A flat greasy patch ringed by charge is an awkward thing to grip. The binder needs bulk to cover the hydrophobic part, yet it must also satisfy the polar groups and charges around it. That is the problem posed by this site on a cupin from Actinomycetes, where phenylalanines and tryptophans lie close to arginines, acidic residues and exposed loop backbone.

The binder is a nanobody, which meets its target mainly through three loops, CDR1, CDR2 and CDR3. Every pose and every outcome below comes from a structure prediction model; no assay has measured any of it. Each mutant is compared with the current lead, and its edits are carried forward only if it does better. Numbering runs straight along each chain, not by an antibody scheme.

Target sequence: MSTQKQPTTATVKGPEEWFTGDAYFNAYYTGRAPSRVRLNLVRFTPGAHTAWHRHAVGQILHVTEGRGYVQSLGEDLVELHPGDTVYTPAGEWHWHGATADNFMCHLALWEAPTNSGDPETEWGDKLTDGQYPTDTTHTTS

Starting nanobody: QVQLQESGGGLVQAGGSLRLSCAVSGITIEDLDLYWYRQAPGKQRELVAIIDDYDDISYADSAKGRFTISRDNTKNTVYLQMDNLKPEDTAVYYCNAQQNFFSYWGQGTQVTVSS

In the starting pose, F101 in CDR3 lies across the target's G14, P15, W18, F19, F25, W110 and W123. Its neighbor F102 covers V12, P15 and W18, while D33 in CDR1 forms a salt bridge with the target's R38.

## Mutant 1: Y35L, Y54L, F101P, Y104W

These edits touch all three CDRs: Y35L in CDR1, Y54L in CDR2, and F101P and Y104W in CDR3. Together they are predicted to be strongly deleterious. P101 keeps F25, W110, W123 and the backbone hydrogen bond to W123, but gives up the rest of F101's patch. W104 still covers the target's W18. L54 no longer reaches R32, where Y54 had rested, and losing that aromatic contact may contribute. The whole pose also shifts, so the blame can't be divided.

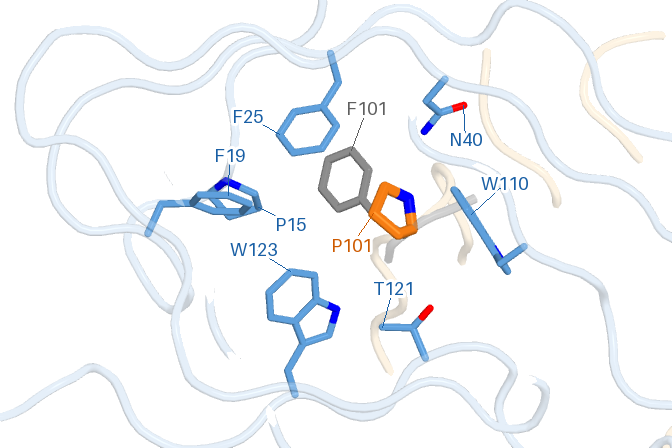
F101P in close-up, with the old side chain in gray, the new one in orange and the target's P15, F19, F25, N40, W110, T121 and W123 in blue. These views use one predicted model apiece and draw its polar contacts as dashes; only those that persist from model to model count as bonds in the text.

## Mutant 2: Y35F, Q98N, S103Y, Y104N

Y35F sits in CDR1, and the other three edits are in CDR3. This mutant scores far below the current lead. In that lead, the side chains of Q98 and S103 both hydrogen-bond to the backbone of the target's T121, and Y104 covers W18. The model finds no reliable pose for the mutant, so new contacts can't be read. One plausible problem is size: Y103 is much bulkier than the serine it replaces.

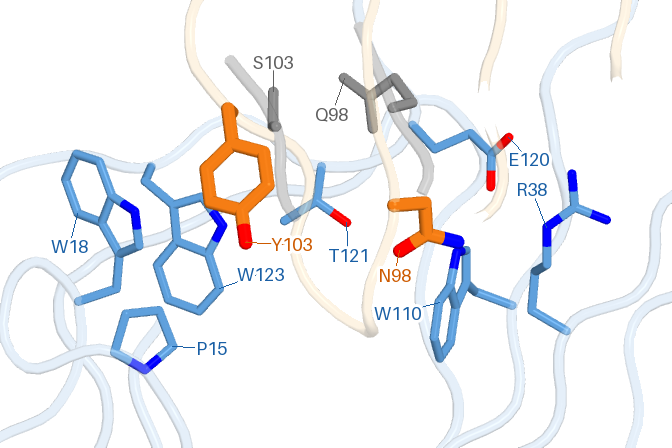
S103Y and Q98N, with the target's P15, W18, R38, W110, E120, T121 and W123.

## Mutant 3: E30S, N100V, F101I

E30S changes a CDR1 residue with no steady contact; N100V and F101I are neighbors in CDR3. The result is a large predicted loss. N100 had hydrogen-bonded to the target's N40 and rested on W110, beside F101's broad hydrophobic contact. Both replacements are greasy, but neither is aromatic. With no dependable pose for the mutant, the contacts don't explain the drop or single out an edit.

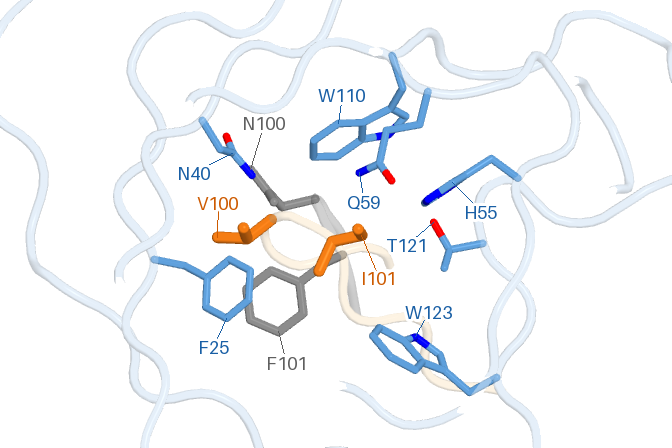
F101I and N100V, with the target's F25, N40, H55, Q59, W110, T121 and W123.

## Mutant 4: Y59W, F101G, Y104S

Here Y59W is in CDR2, while F101G and Y104S strip two aromatic side chains from CDR3. The combination is predicted to be deleterious, though less severely than the mutants before it. G101 retains only the backbone hydrogen bond to the target's W123. S104 loses W18, probably because serine is too small to reach it. N100 also lets go of N40 and W110, and W59 finds no steady contact of its own.

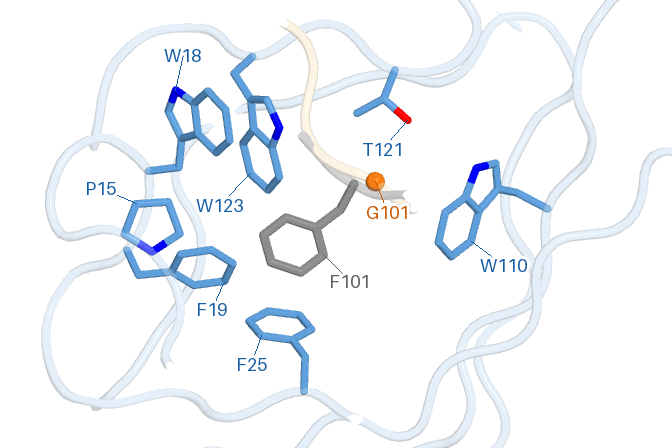
F101G, with the target's P15, W18, F19, F25, W110, T121 and W123.

## Mutant 5: I50Q, D56I, F101L

I50Q and D56I alter CDR2 residues that only graze the target, and F101L trades one hydrophobic side chain for another in CDR3. The mutant scores below the current lead by a clear margin. L101 holds on to the target's W18, F25 and W123 and keeps the backbone hydrogen bond, but loses G14, P15, F19 and W110. The smaller, ringless side chain covers less, which may matter, although the two CDR2 edits can't be excluded.

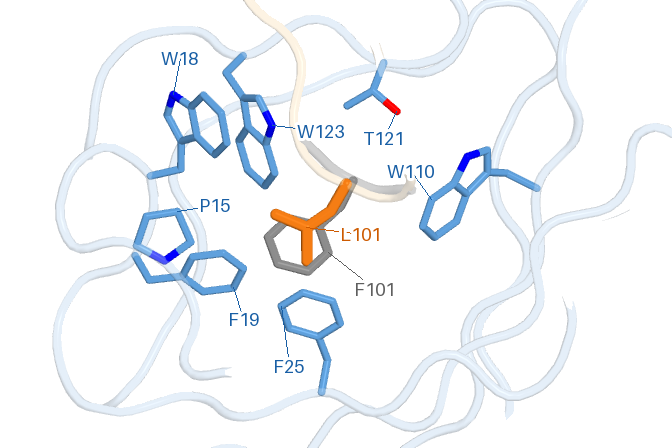
F101L, with the target's P15, W18, F19, F25, W110, T121 and W123.

## Mutant 6: D33I, Q99Y, F101T

D33I replaces an acid in CDR1 with a hydrophobic residue; Q99Y and F101T fall in CDR3. Predicted binding drops a long way. I33 merely brushes the target's R38 and E120, so the salt bridge to R38 is gone, along with an unfavorable closeness to E120. T101 keeps F25, W110 and the backbone bond to W123. F102 picks up F19 and F25, while Y99 gains nothing steady. With contacts both won and lost, the cause stays unclear.

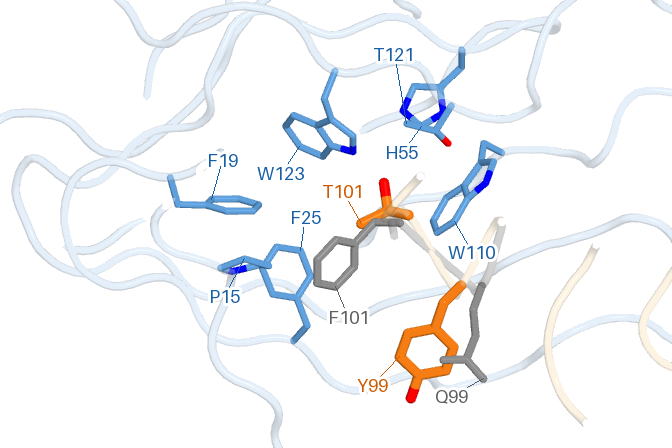
F101T and Q99Y, with the target's P15, F19, F25, H55, W110, T121 and W123.

## Mutant 7: Y54Q, S103L, Y104L

Y54Q is a CDR2 edit, and S103L and Y104L sit side by side in CDR3. As a set they are predicted to be highly damaging. In the current lead, Y54 rests on the target's R32, S103 hydrogen-bonds to the backbone of T121, and Y104 covers W18. The model can't place the mutant with confidence. One likely cost is that leucine at 103 cannot make a side-chain hydrogen bond at all.

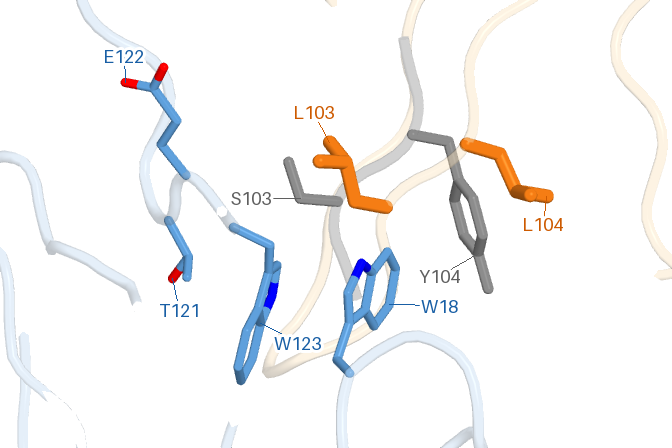
S103L and Y104L, with the target's W18, T121, E122 and W123.

## Mutant 8: D33I, D53I, N100V, F101S

Two acids become isoleucine, D33I in CDR1 and D53I in CDR2, while N100V and F101S remodel the tip of CDR3. This mutant is predicted to be beneficial and becomes the current lead, so all four edits carry forward. The pose shifts. I53 now rests on the target's T30, and Y54 hydrogen-bonds to that residue's backbone. V100 covers F25 and N40; S101 keeps W110 and the backbone bond to W123, and adds T121. The salt bridges from D33 to R38 and from R45 to E122 disappear. The new hydrophobic contact at I53 may help, but the four edits were never separated.

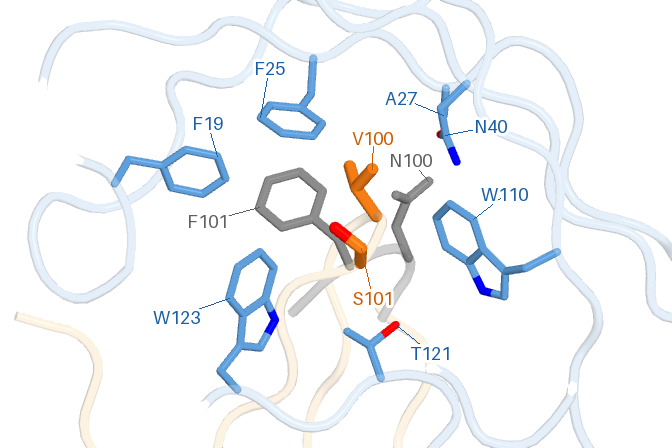
F101S and N100V, with the target's F19, F25, A27, N40, W110, T121 and W123.

## Mutant 9: Y35L, Q98R, Y104V

Y35L is in CDR1; Q98R and Y104V are in CDR3. The mutant scores far below the new lead. There, Y35 and Q98 both hydrogen-bond to the target's E120, and Y104 covers W18. An arginine facing E120 looks attractive on charge alone, yet no trustworthy pose emerges to show whether they meet. Valine's lack of an aromatic ring for W18 is one possible weakness.

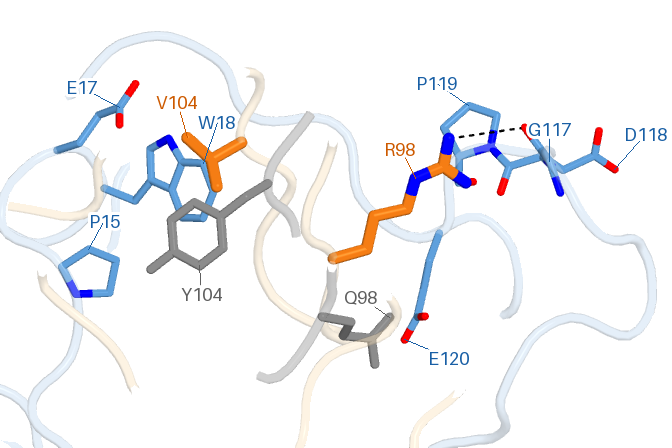
Q98R and Y104V, with the target's P15, E17, W18, G117, D118, P119 and E120.

## Mutant 10: I57T, Q99F, V100L, S101P

I57T lies in CDR2, away from any steady contact, and the other three edits are consecutive in CDR3. A clear predicted loss follows. F99 spreads from the target's V12 onto F25, N26 and A27, while P101 adds W123 to its contacts. L100 moves to R38 and gains a backbone hydrogen bond to N40. But the pose shifts, and the hydrogen bonds from Y35 to E120 and from R45 to the backbone of G117 vanish. Those polar losses may outweigh the extra greasy contact.

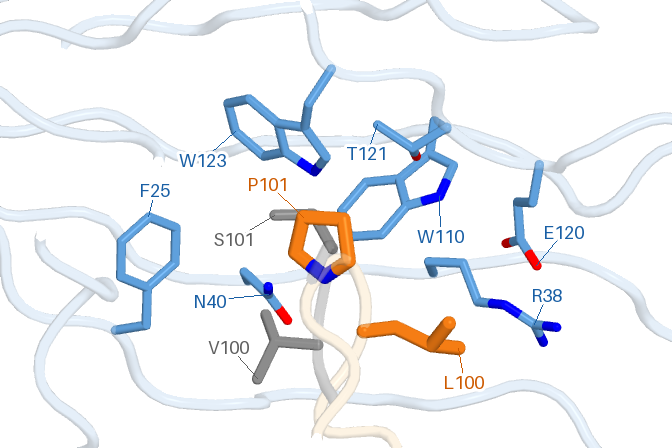
S101P and V100L, with the target's F25, R38, N40, W110, E120 and T121, plus W123.

## Mutant 11: L32A, Q98W, V100G, S103D

L32A trims a CDR1 residue with no steady contact; Q98W, V100G and S103D are all in CDR3. Together they are predicted to be severely deleterious. W98 spreads over the target's R38, W110 and E120 but gives up the hydrogen bond to E120. G100 only skims F25 and N40, as expected without a side chain, and that lost cover may hurt. Nearby, S101 loses its backbone bond to W123 and F102 leaves W18.

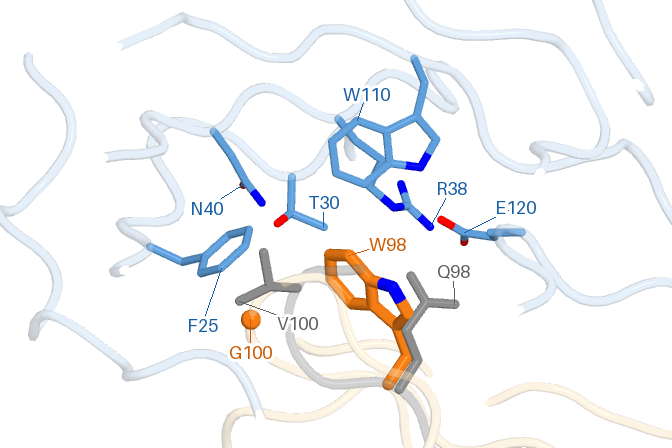
Q98W and V100G, with the target's F25, T30, R38, N40, W110 and E120.

## Mutant 12: T28A, D55G, Q99Y

T28A in CDR1 and D55G in CDR2 change residues without steady contacts, and Q99Y places an aromatic residue in CDR3. The set is predicted to be advantageous, so these three edits join the current lead. Y99 rests on the target's V12, just as Q99 did. Around it, Q98 trades its hydrogen bond to E120 for one to T121, while S101 gains F25 and a hydrogen bond to N40 but leaves W110. These exchanges don't clearly explain the gain.

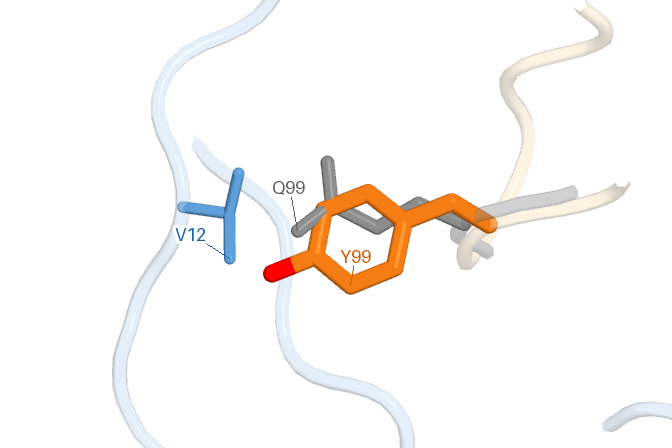
Q99Y, with the target's V12.

## Mutant 13: D56Q, Y99S, Y104D

D56Q is in CDR2; Y99S and Y104D are in CDR3. The outcome is a large predicted loss. In the current lead, D56 forms a salt bridge with the target's R32, Y99 covers V12 and Y104 covers W18. No firm pose is available for the mutant. Glutamine carries no charge, so it cannot replace the salt bridge, a plausible part of the damage.

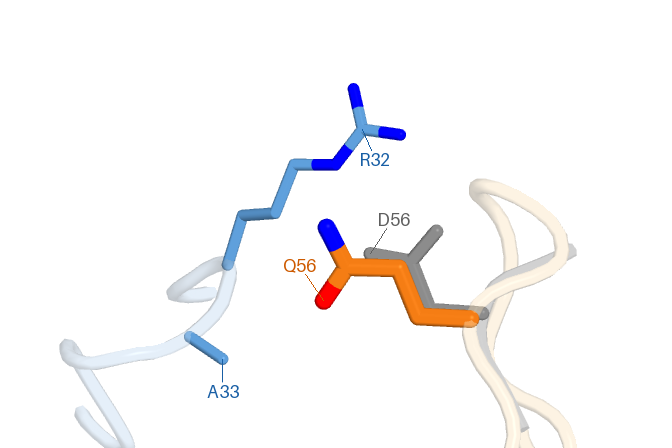
D56Q, laid onto the current lead's pose, with the target's R32 and A33.

## Mutant 14: Y35R, S103T, Y104F

Y35R brings a positive charge into CDR1, while S103T and Y104F are small changes in CDR3. Even so, the mutant scores far below the current lead. R35 only grazes the target's S116 and E120, losing the hydrogen bond Y35 made to E120. T103 no longer bonds to the backbone of T121, and F104 moves from W18 to P15. V100 gains N40 and W110, but the lost polar contacts may cost more.

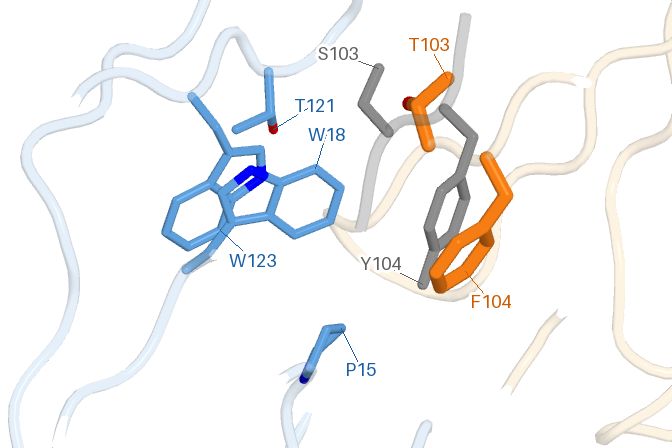
S103T and Y104F, with the target's P15, W18, T121 and W123.

## Mutant 15: Y54L, F102M, Y104F

Y54L is in CDR2, and F102M and Y104F are in CDR3. The model predicts a heavily damaging combination. In the current lead, F102 covers the target's G14, P15, W18, F19 and F25, and Y54 touches T30 and R32 while hydrogen-bonding to the backbone of T30. The mutant has no well-defined pose. Methionine is greasy but not aromatic, so it may be a poorer match for this ring-rich patch.

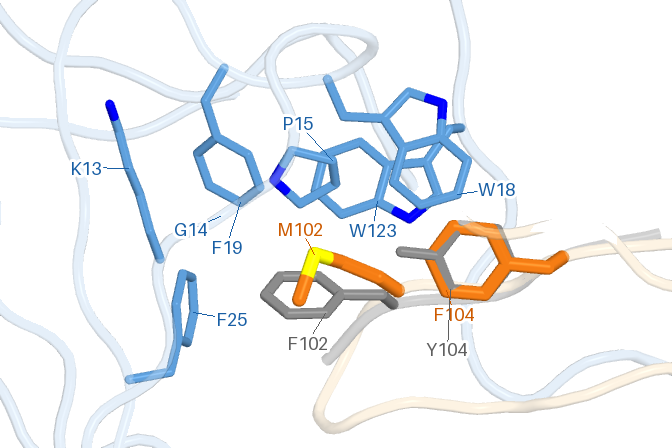
F102M and Y104F, with the target's K13, G14, P15, W18, F19, F25 and W123.

## The overall best

Mutant 12 remains the best design, carrying its own three edits and the four from mutant 8.

Final nanobody: QVQLQESGGGLVQAGGSLRLSCAVSGIAIEDLILYWYRQAPGKQRELVAIIDIYGDISYADSAKGRFTISRDNTKNTVYLQMDNLKPEDTAVYYCNAQYVSFSYWGQGTQVTVSS

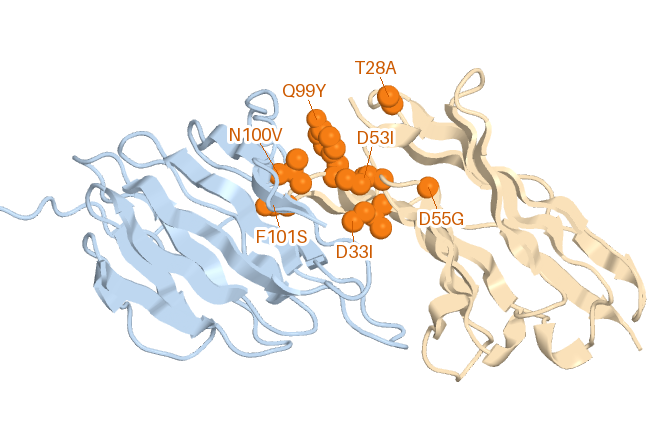
The whole final complex, with the target in pale blue, the binder in pale orange and the side chains that differ from the start as orange spheres.

## What this target wants from a binder

The predictions favor an aromatic anchor in CDR3. F102 covers the patch around P15, W18, F19 and F25, and Y104 sits on W18. Every mutant that changed Y104 lost, even with tryptophan or phenylalanine there, but always alongside other edits. F102 was changed only once, also in company.

Position 101 is subtler. Serine is the only replacement for phenylalanine found in a winning mutant; proline, glycine, leucine, isoleucine and threonine all appeared in losing ones. Large bulk is therefore not essential here, provided the surrounding loop suits the change. V100 and Y99 supply hydrophobic cover over F25 and V12, though each substitution also appeared in an earlier losing mutant, so context matters.

Around that core, the predictions favor polar side chains that can hydrogen-bond: Y35 to E120, Q98 to T121, S103 to the backbone of T121, and Y54 to the backbone of T30. Replacements at all four appeared only in losing mutants. An acid at 56 suits R32, and I53 adds contact with T30. The salt bridge from D33 to R38 looks dispensable, since the best design lacks it.

The changes to avoid, as far as grouped edits can show, are swapping out Y54, Q98, S103 or Y104, removing the charge at D56, and adding greasy surface at the expense of the hydrogen bonds around it.